User: The target is the DUF5615 family PIN-like protein from Rhodobacterales.

Target sequence: MNLFFDECVSAGAAVHFRDTTAHATCHTRDINMSGATDTEVLAYCIAFDHTLITVNGKDFRKLCGKPDQMHPGLIIVPSVSKARQILSIEAALALISKEAPPETPQDWMVNRVVEVNFQGLVTHAELPKDGTYL

Starting minibinder: SEIRRRIEDVVLEIYNAYKELFKSKEAGEIMLNFFRVNYRTYKKILKMPDARERLEKLYEILKEFLKELKKAKNDEELIALVEKYMPKIKALA

A model of the two together, with the target as the first chain:
Amino acid sequence: MNLFFDECVSAGAAVHFRDTTAHATCHTRDINMSGATDTEVLAYCIAFDHTLITVNGKDFRKLCGKPDQMHPGLIIVPSVSKARQILSIEAALALISKEAPPETPQDWMVNRVVEVNFQGLVTHAELPKDGTYL
Amino acid sequence: SEIRRRIEDVVLEIYNAYKELFKSKEAGEIMLNFFRVNYRTYKKILKMPDARERLEKLYEILKEFLKELKKAKNDEELIALVEKYMPKIKALA
Repeated sequence: MNLFFDECVSAGAAVHFRDTTAHATCHTRDINMSGATDTEVLAYCIAFDHTLITVNGKDFRKLCGKPDQMHPGLIIVPSVSKARQILSIEAALALISKEAPPETPQDWMVNRVVEVNFQGLVTHAELPKDGTYL
Repeated sequence: SEIRRRIEDVVLEIYNAYKELFKSKEAGEIMLNFFRVNYRTYKKILKMPDARERLEKLYEILKEFLKELKKAKNDEELIALVEKYMPKIKALA
């Protein structure tokens, strides 16, 4: 998968997944996007076909949830330590790998959100709901 | 495939050019809308039986947009340019 790590997600977590997986990863610090707006971050993810990993679920659910919009997918993780964020992202990716077939993980994530709560529970849904997009 | 890679490359060039040339919130919002329309159209085309022909047309439109983007001098010209090209892209799917 192509994974974009938002500024509030640990840069060390991005390095971990880059070094230990076949995923293409980038973090806002790696591409000089420190302080980028949510609009600029989403535009990058769309332009470069990256699934967005963020702690800011409220704002990105609103941006990605518009009825006529498509996006490459959203992974919401809790605001916790690097080590716990790595575990949360691993749990999200494991769910995606289980649910995606026969689609690729990248294609399955289009117009989907996967959320990991503080207890490590992973949920997923369509975003916007009911797959309504034009 | 080679045409898909060319489209991805020109979209990357468009992103980088807009970011360098335009700093306003308004430019960011209109360009997000442009990228959304392009992404939706691209994903729809990939599911169509004549996808290759449509991708070639999309690539030409995006190249023309990039040329005009580099000439745009202010936010008003950028907005007009995006409004000109979004319907052309949308019409491909």

Reply: Every structure and binding outcome discussed here is computed, not measured.

User: What does Phe35→Tyr + Tyr39→Phe do in the binder's second helix?

Reply: Phe35 touches target Ala43, Ile46 and Ala47, while Tyr39 lies against target Ile46, Met70, His71 and Pro72 and hydrogen-bonds to Asp49. The mutant ranks worse. Phe39 cannot make that bond, and Tyr35 loses target Ala43. Either change could be responsible.

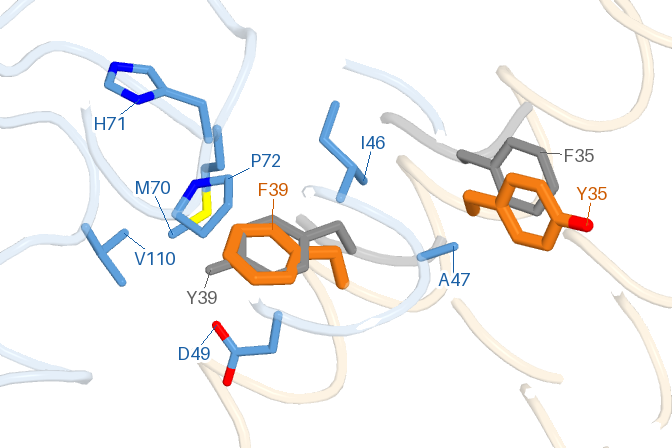
Phe35→Tyr + Tyr39→Phe near target Ile46, Ala47 and Asp49, with old side chains gray, new ones orange and target residues blue. These views use one predicted model apiece and draw its polar contacts as dashes; only those that persist from model to model count as bonds in the text.

User: And Glu8→Lys + Tyr39→Met?

Reply: Glu8, in the first helix, has no steady partner; Tyr39 has the contacts just described. Computed binding goes up, making this the parent sequence. Met39 meets target Phe48 and Asp49, and Lys8 grazes Phe48. The tyrosine's hydrogen bond appears dispensable, though neither change can be credited alone.

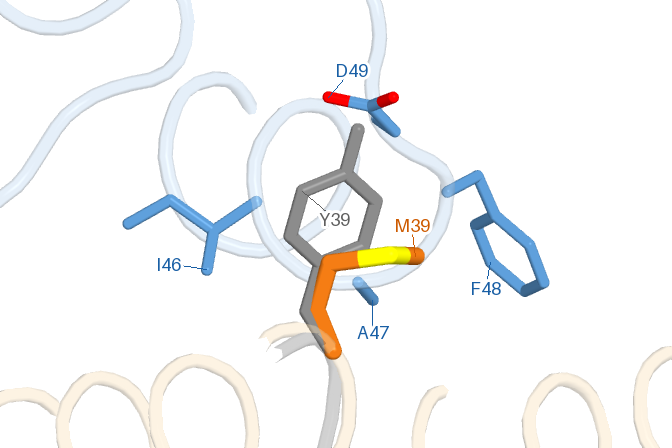
Tyr39→Met near target Phe48 and Asp49, with the old binder overlaid on the new pose.

User: What about Tyr15→Met + Lys19→Asn + Arg36→Lys?

Reply: In the first helix, Tyr15 touches target Met33, Ala43 and Tyr44 and hydrogen-bonds to the backbone of Glu40, a residue Lys19 also meets. Arg36 contacts target Ile46, Gln69 and Met70, bonding to the latter's backbone. The mutant ranks far worse and has no reliable bound arrangement, perhaps because several anchors change together.

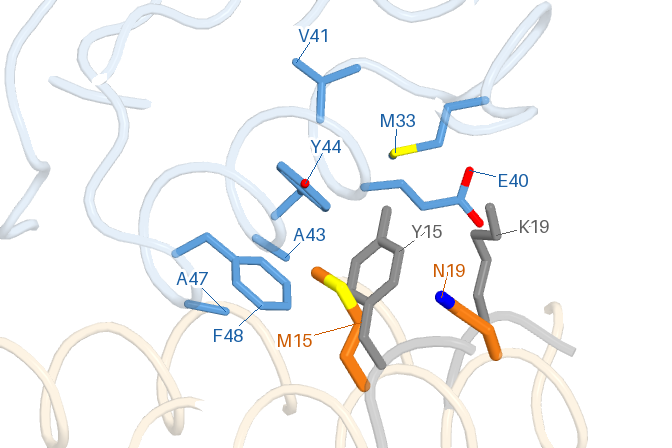
Tyr15→Met + Lys19→Asn near target Met33, Glu40 and Tyr44.

User: How does Tyr15→Trp + Gly28→Ala + Met39→Leu fare?

Reply: Tyr15 sits against target Met33, Ala43 and Tyr44, Gly28 in the second helix brushes target Thr39, and Met39 meets target Phe48 and Asp49. The combination is predicted to improve binding and becomes the parent sequence. Trp15 additionally reaches target Ala47 and Phe48, Leu39 rests on target Ile46, Asp49 and Met70, and Ala28 makes only glancing contact. Binder Lys19 gains a salt bridge to target Glu40. Broader nonpolar coverage plausibly helps.

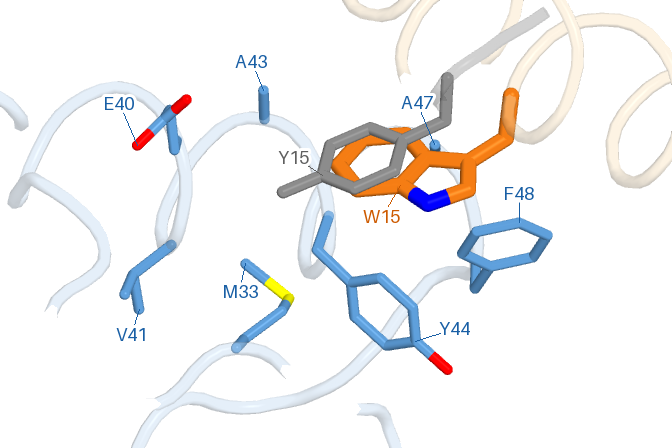
Tyr15→Trp near target Met33, Tyr44, Ala47 and Phe48.

User: And Lys44→Met?

Reply: This second-helix lysine touches target Leu134. The change is predicted to be neutral and is not kept. Met44 has no steady partner, suggesting that the contact matters little.

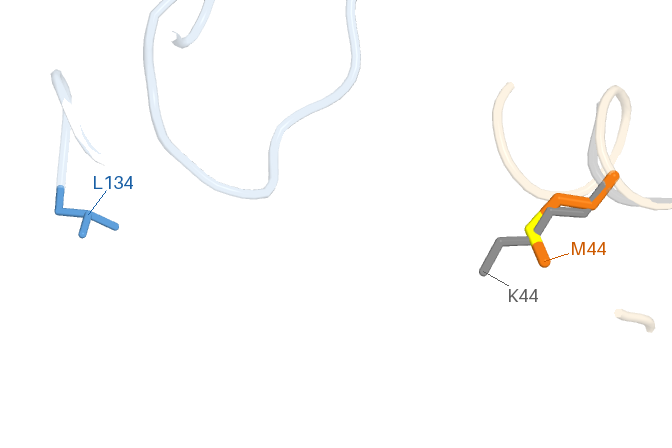
Lys44→Met near target Leu134.

User: What happens with Glu29→Asp + Arg36→Tyr?

Reply: Glu29, in the second helix, has no lasting contact, while Arg36 lies along target Ile46, Gln69 and Met70. Computed binding goes down sharply. Asp29 skims target Thr39, and Tyr36 leaves target Ile46 and bonds to the backbone of Asp68 instead of Met70. A rigid ring may fit poorly here, but its effect is not isolated.

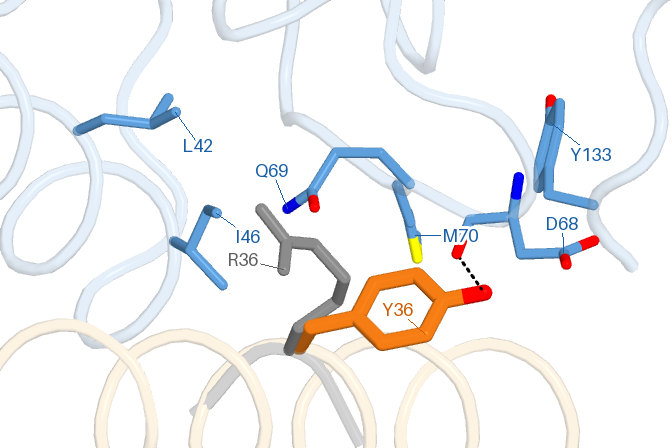
Arg36→Tyr near target Ile46, Asp68 and Met70.

User: What about Trp15→Tyr + Ala28→Asn + Lys43→Arg?

Reply: Trp15 covers the patch around target Tyr44, and Ala28 grazes target Thr39 and Glu40. Lys43, in the second helix, forms salt bridges with target Asp49 and Asp107 and touches Met70 and Val110. The mutant underperforms in silico. Asn28 settles against target Thr39, but Tyr15 loses target Met33, Ala47 and Phe48, and Arg43 keeps only the salt bridges. Reduced nonpolar contact is a likely cause.

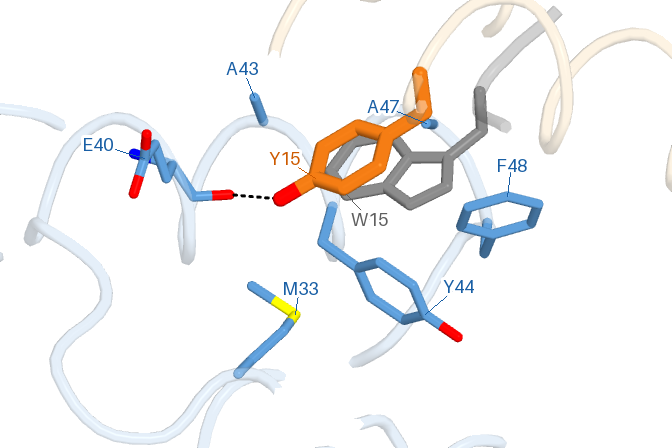
Trp15→Tyr near target Met33, Tyr44 and Phe48.

User: And Val11→Phe + Phe35→Ile?

Reply: Val11, in the first helix, touches target Ala47 and Phe48, and Phe35 also meets Ala47. The pair is predicted to impair binding severely. No dependable pose emerges; possibly the two helices no longer fit around that small alanine.

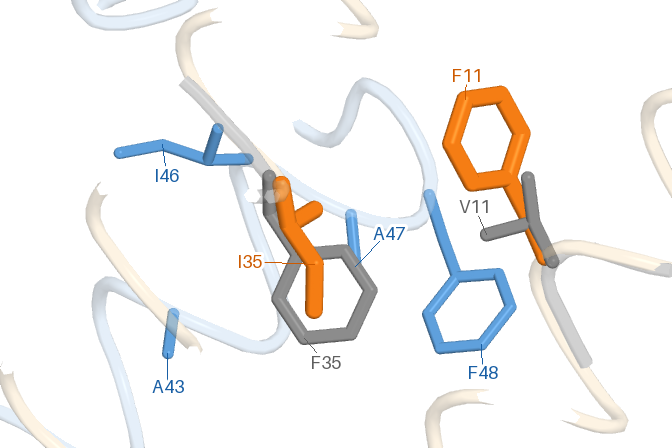
Val11→Phe + Phe35→Ile, overlaid on the parent's pose near target Ala47 and Phe48.

User: How does Leu12→Val + Phe35→Val + Leu39→Asp do?

Reply: Leu12, in the first helix, contacts target Phe48, Phe35 contacts target Ala47, and Leu39 contacts target Ile46, Asp49 and Met70. The mutant ranks far worse and cannot be placed with confidence. The smaller valines may leave gaps, and target Asp49 may repel the new aspartate.

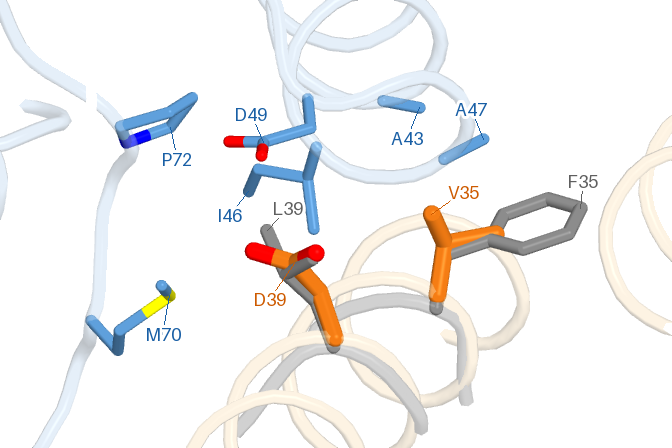
Phe35→Val + Leu39→Asp, overlaid on the parent's pose near target Ala47 and Asp49.

User: What does Arg40→Ile do?

Reply: Arg40, in the second helix, touches target Leu134. Computed binding is about level, so the parent sequence stays. Ile40 meets target Met70 while binder Lys43 picks up Leu134, possibly an even trade.

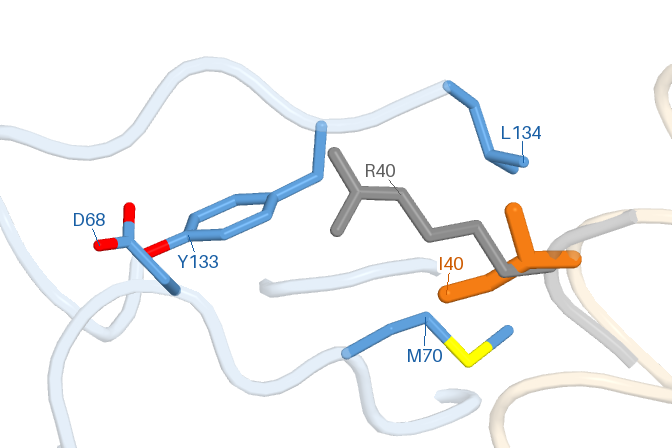
Arg40→Ile near target Met70 and Leu134.

User: And Leu12→Gln?

Reply: Leu12 leans on target Phe48. The mutant ranks about the same and is not carried forward. Gln12 keeps that contact, so the position seems to tolerate a polar side chain.

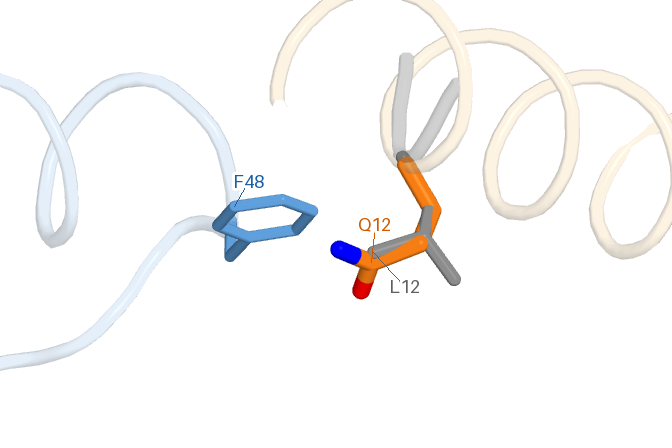
Leu12→Gln near target Phe48.

User: What about Leu32→His + Phe35→Gly?

Reply: From the second helix, Leu32 touches target Leu42 and Ala43, and Phe35 touches target Ala47. The pair is predicted to be strongly deleterious, leaving no trustworthy pose. Histidine brings polarity to a nonpolar surface, while glycine removes a ring and may loosen the helix.

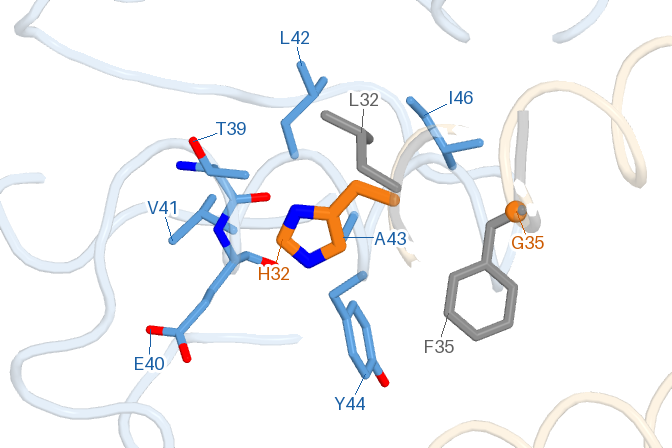
Leu32→His + Phe35→Gly, overlaid on the parent's pose near target Leu42, Ala43 and Ile46.

User: What happens with Arg36→Ala?

Reply: Arg36 contacts target Ile46, Gln69 and Met70, with a hydrogen bond to the Met70 backbone. The mutant outperforms the parent sequence in silico and replaces it. Ala36 keeps only target Ile46, which binder Phe35 now also reaches. Alanine favors helices and may allow a closer fit, whereas holding a flexible arginine in place may cost more than its bond returns.

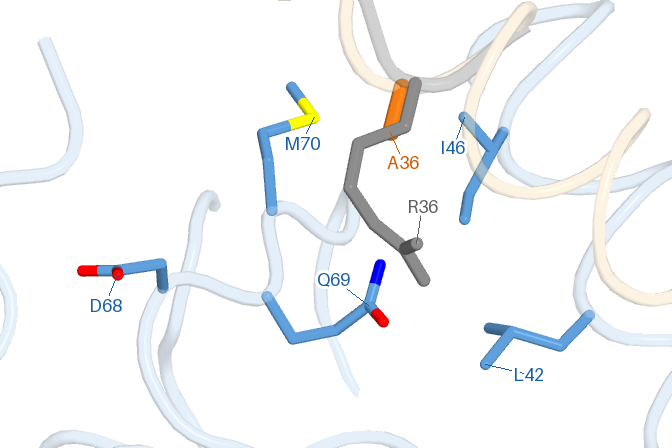
Arg36→Ala near target Ile46, Gln69 and Met70.

User: And Trp15→Leu + Phe35→Leu + Ala36→Met?

Reply: Trp15 spans target Met33, Ala43, Tyr44 and Phe48; Phe35 meets target Ile46 and Ala47; Ala36 shares Ile46. Computed binding goes down steeply. Leu15 retains only target Ala43 and Tyr44, Leu35 shifts to Ala43, and binder Lys19 loses its salt bridge. Met36 adds target Gln69 and Met70, which apparently cannot offset losing both aromatic side chains.

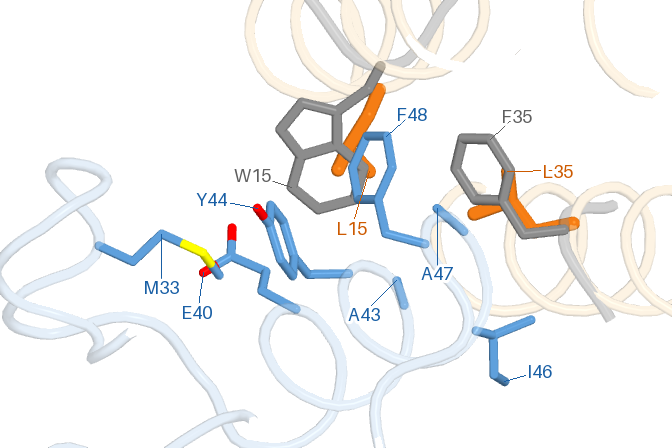
Trp15→Leu + Phe35→Leu near target Ala43, Tyr44 and Ile46.

User: How does Phe35→Glu + Arg40→Lys fare?

Reply: Phe35 covers target Ile46 and Ala47. Arg40 now touches target Met70 and Tyr133, bonding to the latter's backbone. The mutant ranks worse. Glu35 keeps only target Ala47, and Lys40 only target Tyr133, without the bond. A charge on a nonpolar patch is probably costly, although both changes may contribute.

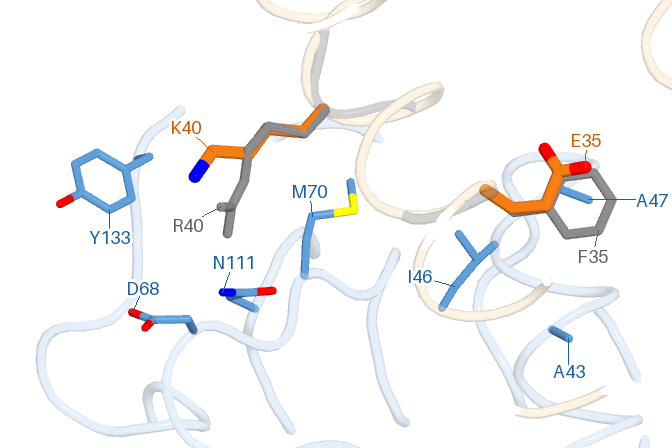
Phe35→Glu + Arg40→Lys near target Ala47, Met70 and Tyr133.

User: What about Lys19→Glu + Leu32→Phe?

Reply: Lys19 pairs with target Glu40, and Leu32 rests on target Leu42, Ala43 and Ile46. The mutant is predicted to impair binding greatly. Phe32 adds target Thr39 and Gln69, but binder Phe35 and Ala36 lose target Ile46, and Glu19 has no steady partner. Charge repulsion, crowding by the ring, or both could explain it.

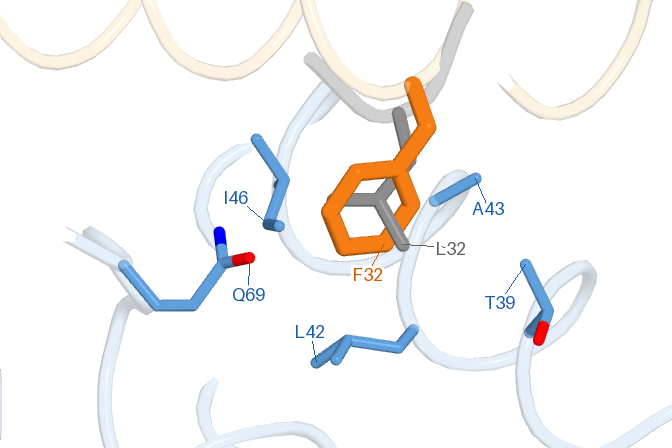
Leu32→Phe near target Leu42, Ile46 and Gln69.

User: Which design is best overall?

Reply: It carries Glu8→Lys + Tyr15→Trp + Gly28→Ala + Arg36→Ala + Tyr39→Leu, ranks far better than the start, and has a confidently predicted interface.

Final sequence: SEIRRRIKDVVLEIWNAYKELFKSKEAAEIMLNFFAVNLRTYKKILKMPDARERLEKLYEILKEFLKELKKAKNDEELIALVEKYMPKIKALA

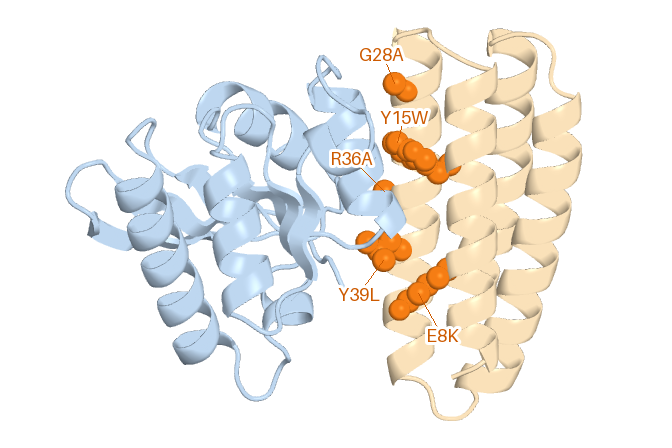
The final complex, with the target pale blue, the binder pale orange and side chains that differ from the start as orange spheres.

User: What does this target want from a binder?

Reply: The predictions favor nonpolar coverage of the target helix from Leu42 to Phe48, using binder Val11, a large aromatic at 15, Leu32 and Phe35. They favor a small alanine at binder position 36, with Leu39 reaching target Ile46 and Met70. Positive charges flank this core: binder Lys19 faces target Glu40, and binder Lys43 faces target Asp49 and Asp107. Binder positions 12, 40 and 44 each tolerate the single change tried.

The predictions disfavor shrinking binder Trp15, replacing Leu32 or Phe35, adding bulk at 11 or 36, and placing acids at 19 or 39. These cautions come mostly from combined changes, so the share of each remains uncertain.